Q: What is the target, and what is set against it?

A: It is a Verrucomicrobiota protein containing the DNA-binding domain of a methylated-DNA-[protein]-cysteine S-methyltransferase. The binder is a nanobody. Every structure and outcome here is computed, and no binding has been measured.

Q: The target sequence is MAKAPSKAFTRIRAEVIRLVGLIPEGKFTTYGSIAVHMNVVARHVATVMSHLTLEESKALPWHRVVSADARISPNMNPETAKKQRRRLKAEGMKINAEGYIQNTDEHFHVVGPRREIRWSEVKDEA

The starting nanobody, numbered sequentially rather than by an antibody scheme, is QVQLVESGGGLVQPGRSLRLSCAASGYTLSDKNVAWYRQAPGKQRELVASILSNGGTIYADSVKGRFTISRDNGKNTVYLQMNSLKPEDTAVYYCNVNDVRYWGQGTQVTVSS

Computed backbone of the complex, before any changes:
């Protein structure tokens, strides 16, 4: 622990956690959707999600974030994938044998809301 | 080496239709989750519609029933059919494979009476 995370990573982490916490029961989103919303690469979102603390994992609906194509990742730890499937199904989502969520338009959460941004009158010198 | 090229935009009157195209070079779209976004001046980019590789679709509430996303894998192209256009649909439209590193130039849609 010789070095603190960058300010950029700290802000990315905080915003990912906030956005995931807003996903309602019965809804899902994807790593890619969060990433595009935040203007970051999906790997950054995945890194945050894979390094949640135990307390964060208990408090956040991490199971509502799935991989591309609305799929429980086939590369995920099998026990974690089983838990994710069980929780999503308990929330009313149908998931096929290969891990794809069905009726995606019914269950998809459009990422947001964005934080309100205060415009600054920066360098309007014309 | 991914390139996405949006086309089909233009200036139209309210109530008219446009069909946007998203063509890719350097890779195949059929196994990708492809989305249309739009950005109006002074606003944040927003999701309009997505089509998943398994054919599932997603629409923003503001466009449901008016816009249709579709895919033609034979042409490696994703389309956005925009019907009943309104002035609030005015924006630059972009397609993306959920990777912020690969935005095209977009295509301008202007709906004006």
């Amino acid at each position: 622990m010789a070095k603190a995370p960058s300010k950029a990573f700290t802000r990315i982490r905080a915003e990912v956690i906030r956005l995931v916490g807003l996903i309602p029961e019965g809804k899902f989103t994807t790593y890619g959707s969060i990433a595009v919303h935040m203007n970051v690469v999906a790997r950054h979102v995945a890194t945050v999600m894979s390094h949640l603390t135990l307390e964060e994992s208990k408090a956040l609906p991490w199971h509502r974030v799935v991989s591309a194509d609305a799929r429980i990742s086939p590369n995920m730890n099998p026990e974690t994938a089983k838990k994710q499937r069980r929780r999503l199904k308990a929330e009313g989502m149908k998931i096929n044998a290969e891990g794809y969520i069905q009726n995606t338009d019914e269950h998809f959460h459009v990422v947001g809301p964005r934080r309100e941004i205060r415009w600054s009158e920066v360098k309007d010198e014309a | 080496q991914v390139q996405l090229v949006e086309s089909g935009g233009g200036l139209v009157q309210p109530g008219r239709s446009l069909r946007l195209s998203c063509a890719a070079s350097g890779y195949t779209l059929s196994d990708k989750n492809v989305a249309w976004y739009r950005q109006a001046p002074g606003k944040q980019r927003e999701l309009v519609a997505s089509i998943l590789s398994n054919g599932g679709t997603i629409y923003a509430d503001s466009v449901k029933g008016r816009f249709t996303i579709s895919r033609d894998n034979g042409k490696n192209t994703v389309y956005l059919q925009m019907n009943s256009l309104k002035p609030e649909d005015t924006a630059v439209y972009y397609c993306n494979v959920n990777d912020v590193r690969y935005w095209g130039q977009g295509t301008q849609v202007t709906v004006s009476s």

Where does it sit?

A: It covers the target's helical Val36 and the loop from Asn39 to Val41 with CDR3, helped by framework Tyr37 and Trp103. CDR2 meets the target's Asp69, Thr104, Asp105 and Phe108.

Q: What does N96I do, at the base of CDR3?

A: It comes out far behind in the prediction. Asn96 only grazes the target's Val36, yet isoleucine leaves no reliable pose. So slight a contact doesn't explain the loss.

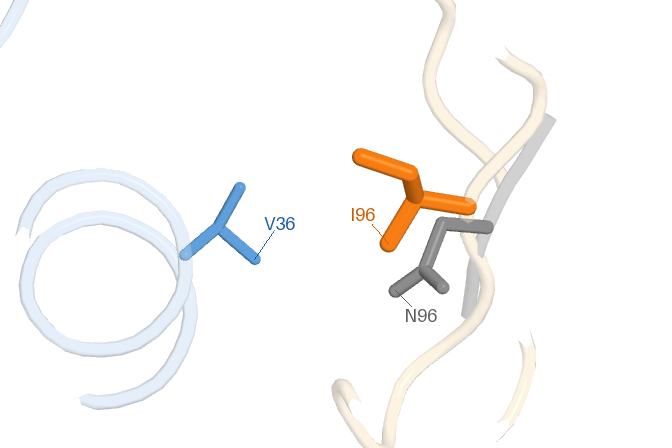
N96I beside target Val36, with the old side chain gray, the new one orange and target residues blue. Only one of the repeated predictions is pictured each time, with dashes for its possible hydrogen bonds; the description keeps to bonds found in a majority of the models.

Q: And L52F in CDR2 with V100L in CDR3?

A: The mutant is about level with the start, which stays the current lead. Phe52 extends leucine's contact with target Asp69 to Ala70 and Thr104, while Leu100 gives up valine's packing on target Val36, Asn39 and Val40. The pose shifts, and binder Tyr59 and Asn98 lose contacts. Gains and losses may cancel.

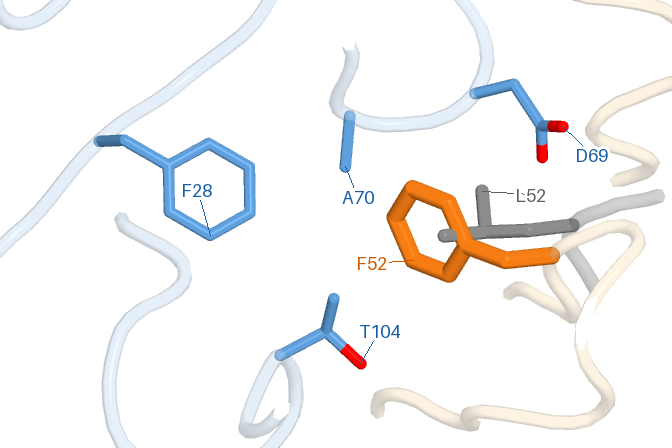
L52F with target Phe28, Asp69, Ala70 and Thr104.

Q: What about N98Y in CDR3?

A: It is predicted to bind far worse. Asn98 rests against the target's Val36, and with tyrosine the model finds no convincing complex. The ring may be too bulky against that helix.

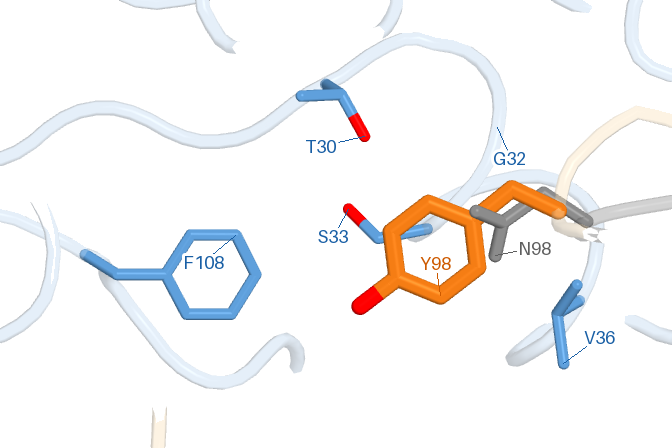
N98Y with target Gly32, Ser33, Val36 and Phe108.

Q: How does S53D in CDR2 fare?

A: The calculation strongly disfavors it. Ser53 hydrogen-bonds to the target's Asp69 through both backbone and side chain, whereas the mutant has no dependable pose. Replacing a hydroxyl donor with a carboxylate probably brings repulsion.

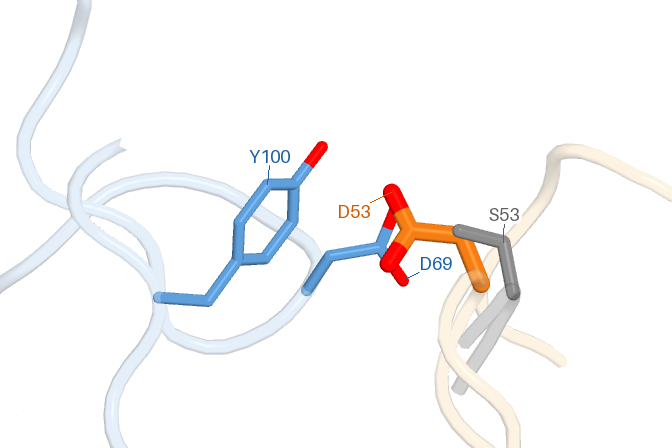
S53D overlaid on the earlier design's pose, with target Asp69 and Tyr100.

Q: What of I58L with Y59R, both in CDR2?

A: This mutant comes out ahead in the prediction and becomes the current lead. Leu58 packs on target Thr104 and Phe108 as isoleucine does. Arg59 keeps tyrosine's backbone hydrogen bond to target Asp105 and adds packing and a salt bridge there. That charge pairing is the likelier cause, though the mutations come together.

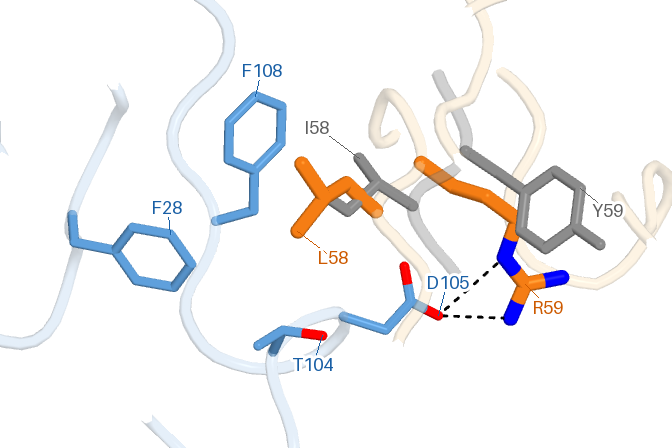
I58L and Y59R with target Thr104, Asp105 and Phe108.

Q: And R59Y with V100T?

A: By the model, it is far less likely to bind. No reliable pose remains. Tyrosine cannot form the salt bridge to target Asp105, and threonine puts a hydroxyl where valine packs on target Val36, Asn39 and Val40. Either could contribute.

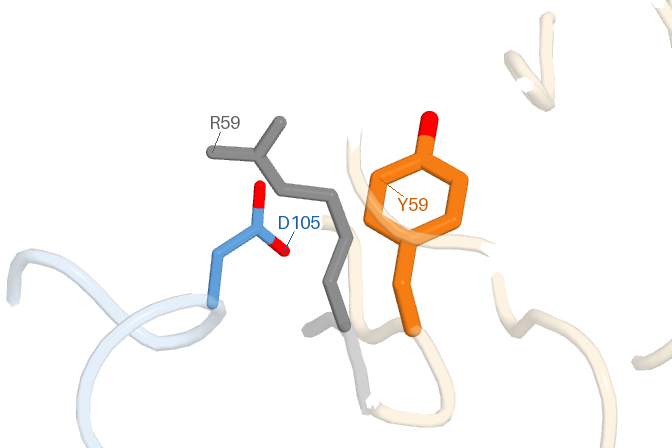
R59Y beside target Asp105.

Q: What happens with N33E in CDR1 plus L58I?

A: The calculation favors the pair, making this the current lead. Asn33 only brushes target Ala68 and Asp69, but the longer Glu33 hydrogen-bonds to Asp69's backbone, which may outweigh the nearness of two negative charges. The restored Ile58 keeps the same partners, and binder Leu52 gains contact with target Thr104. Neither mutation can take sole credit.

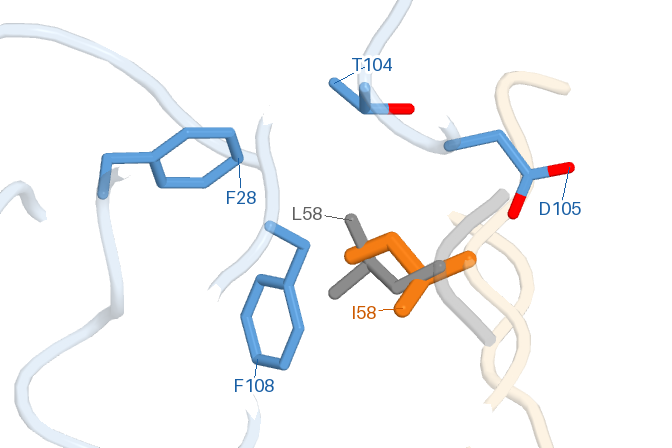
L58I with target Thr104, Asp105 and Phe108.

Q: How about I58L with N98R?

A: It is predicted to bind worse. Leu58 still packs on target Thr104 and Phe108. Asn98 now lies against target Gly32 and Val36; arginine keeps Gly32 but trades Val36 for Ala68. Binder Glu33 also loses its hydrogen bond, perhaps disturbed by the long side chain.

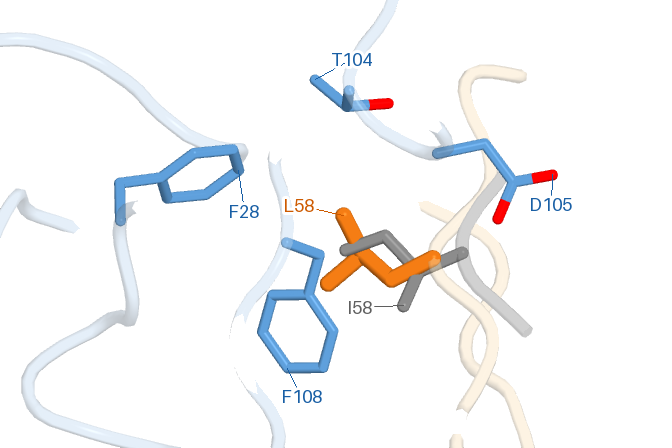
I58L with target Thr104, Asp105 and Phe108.

Q: And R59E alone?

A: That falls far behind in the prediction. Arginine's salt bridge to target Asp105 gives way to no credible pose, plausibly because acid would face acid.

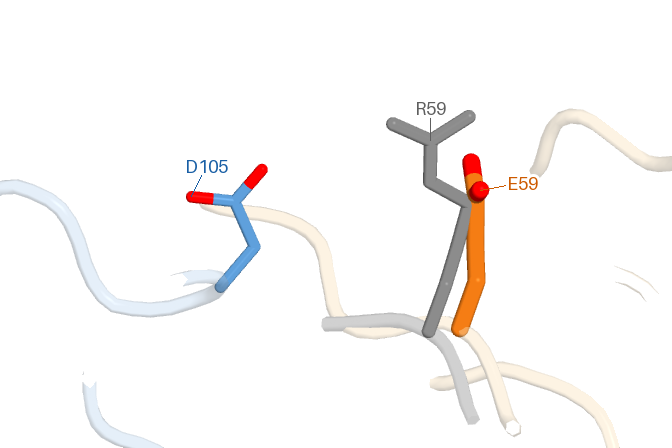
R59E beside target Asp105.

Q: What does N98Q do?

A: It is strongly disfavored by the calculation. Asparagine's packing on target Gly32 and Val36 dwindles to faint contact with those two and Ser33, and binder Val100 loses all three partners. One extra methylene seems enough to unseat CDR3.

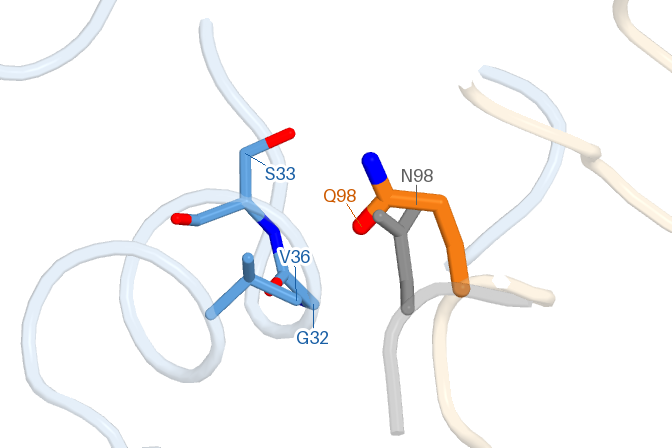
N98Q with target Gly32, Ser33 and Val36.

Q: And N54T in CDR2?

A: The model makes it more likely to bind, and it becomes the current lead. Asn54 hardly reaches the target's Tyr100, while threonine packs against it. Its methyl group probably suits the aromatic surface better than an amide does.

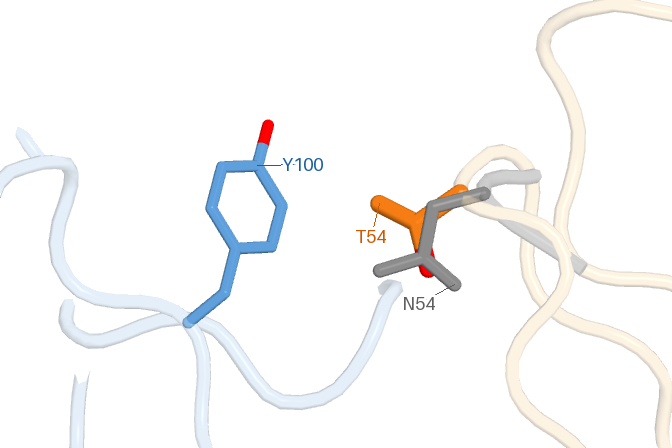
N54T beside target Tyr100.

Q: What about L52Q with D99M in CDR3?

A: Predicted binding is far worse. Gln52 keeps leucine's contact with target Asp69 but loses Thor104's side of the site. Asp99 only skims target Val36 and Val41, whereas methionine packs on Gly32 and Val36. Binder Asn98 loses those same partners and Val100 loses target Asn39, so methionine may simply displace its neighbors.

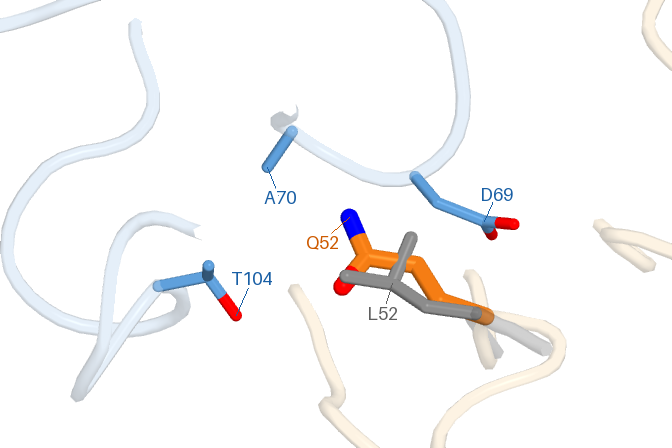
L52Q with target Asp69, Ala70 and Thr104.

Q: How does K32R in CDR1 fare with S53D?

A: It ends up far behind in the prediction. Arg32, like lysine, scarcely meets target Asp69. Asp53 keeps the backbone hydrogen bond to Asp69 but replaces serine's side-chain bond with a like-charge contact. Binder Asn98 and Arg101 lose target Gly32 and Val41, respectively. Since S53D also fares badly alone, it is the likelier cause.

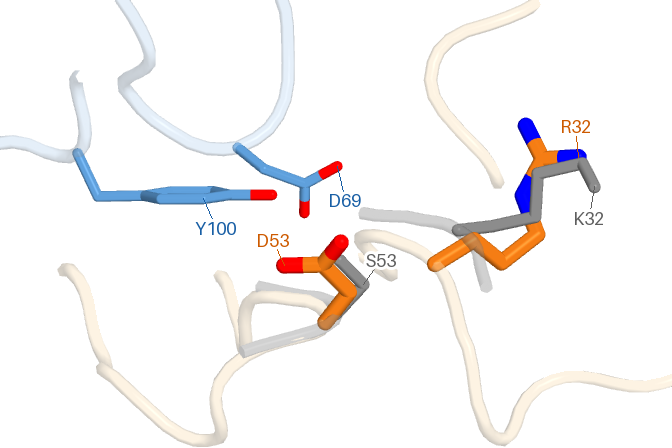
S53D and K32R with target Asp69 and Tyr100.

Q: And K32R with E33D?

A: The calculation disfavors it. Arg32 has no lasting target contact. Asp33 keeps glutamate's bond to the backbone of target Asp69 and now packs on that residue, as does binder Thr54. The shorter acid may crowd the like charges, but the contacts don't settle it.

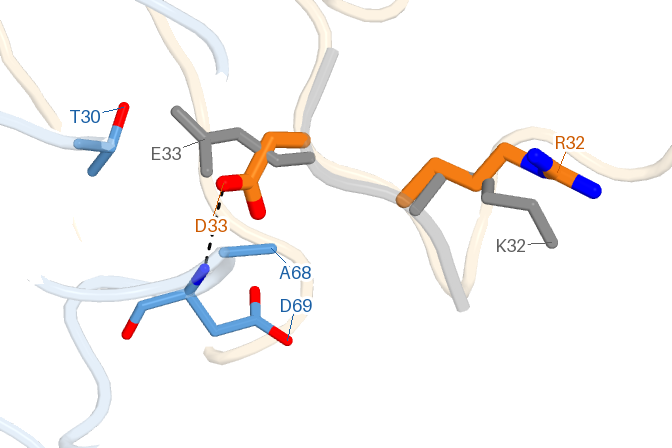
E33D and K32R with target Thr30, Ala68 and Asp69.

Q: What of S53R with T57L, both in CDR2?

A: This mutant is less likely to bind, by the model. Arg53 replaces serine's side-chain bond with a salt bridge to target Asp69 and hydrogen-bonds to target Tyr100, but approaches the target's positive Arg71. Leu57 keeps threonine's backbone bonds to target Thr104 and Asp105, while binder Ile58 loses Thr104. Repulsion or poorer packing may outweigh the new bonds.

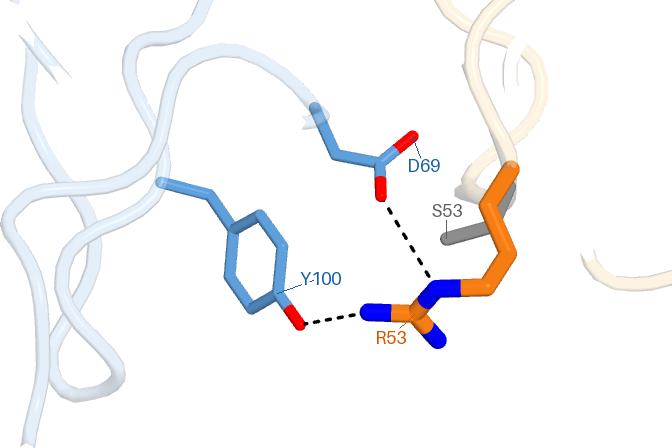
S53R with target Asp69 and Tyr100.

Q: And E33K with R59Y?

A: It is predicted to bind much worse. The model settles on no pose. Both Glu33's hydrogen bond to target Asp69 and Arg59's salt bridge to target Asp105 are replaced at once, so their shares can't be separated.

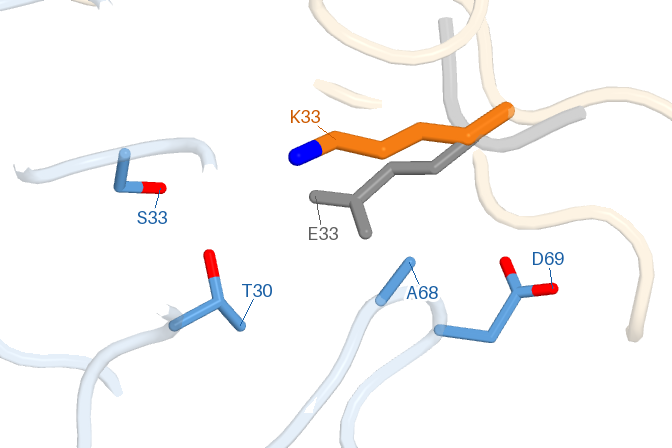
E33K with target Ser33, Ala68 and Asp69.

Q: What happens with T54S and T57S?

A: The pair is heavily disfavored by the calculation. Each mutation removes a methyl group. Ser54 loses the packing on target Tyr100 and only brushes Asp69, while Ser57 keeps the backbone bonds to target Thr104 and Asp105. Binder Glu33 loses its hydrogen bond, although Gln44 gains one to target Arg114. This fits a role for Thr54's methyl without isolating it.

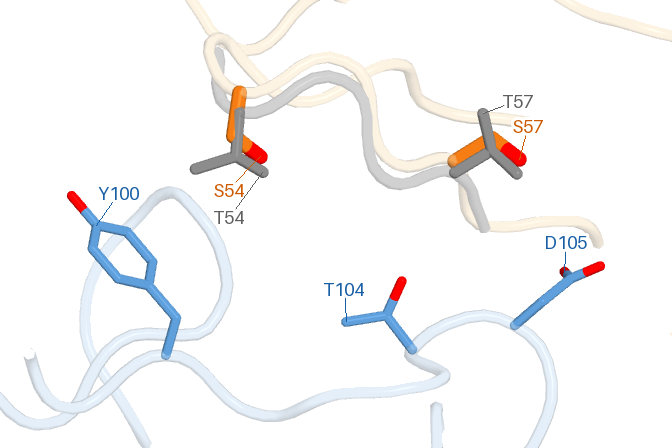
T57S and T54S with target Tyr100, Thr104 and Asp105.

Q: How about I58W with N96S?

A: It comes out far behind in the prediction, without a trustworthy pose. Tryptophan may be too large for isoleucine's place against target Thr104 and Phe108. Serine could also matter, since Asn96, despite its slight contact with target Val36, is sensitive to N96I.

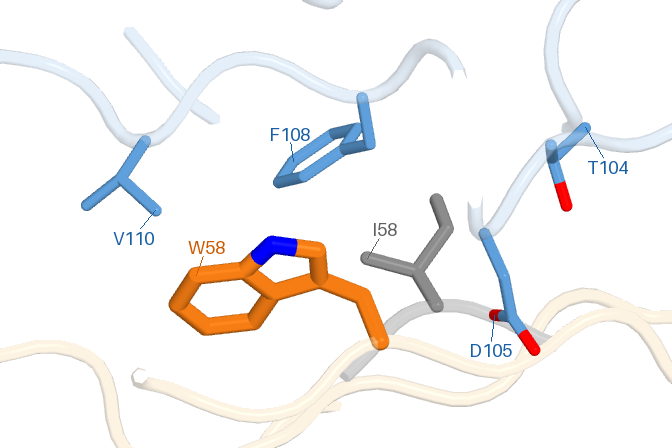
I58W with target Thr104, Asp105, Phe108 and Val110.

Q: Which design is best overall?

A: The lead carrying N33E, N54T and Y59R, with Ile58 restored. It is predicted to bind far better than the start, with a confidently modelled interface.

Its sequence is QVQLVESGGGLVQPGRSLRLSCAASGYTLSDKEVAWYRQAPGKQRELVASILSTGGTIRADSVKGRFTISRDNGKNTVYLQMNSLKPEDTAVYYCNVNDVRYWGQGTQVTVSS

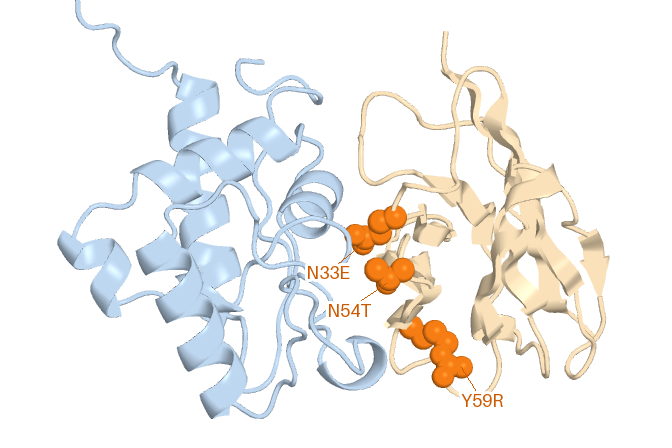
The final complex, with the target pale blue, the binder pale orange and side chains differing from the start as orange spheres.

Q: What does this target want from a binder?

A: The predictions favor a different partner for each of two target acids. Asp105 suits a positive Arg59, alongside backbone bonds from binder Thr57 and a contact from Lys64. Asp69 suits a small, neutral donor at Ser53, with Glu33 reaching its backbone.

Elsewhere they favor modest side chains that pack closely: Thr54 on target Tyr100, Leu52 on target Asp69 and Thr104, and an aliphatic Ile58 on target Thr104 and Phe108. Around the target's Val36, they favor keeping the binder's compact Asn98 and Val100, flanked by Tyr37 and Trp103.

They argue against acids at binder positions 53 and 59, anything larger than asparagine at 98, and replacing Asn96. Tryptophan at 58 and serines at 54 and 57 are also suspect, though those appear only in paired mutations.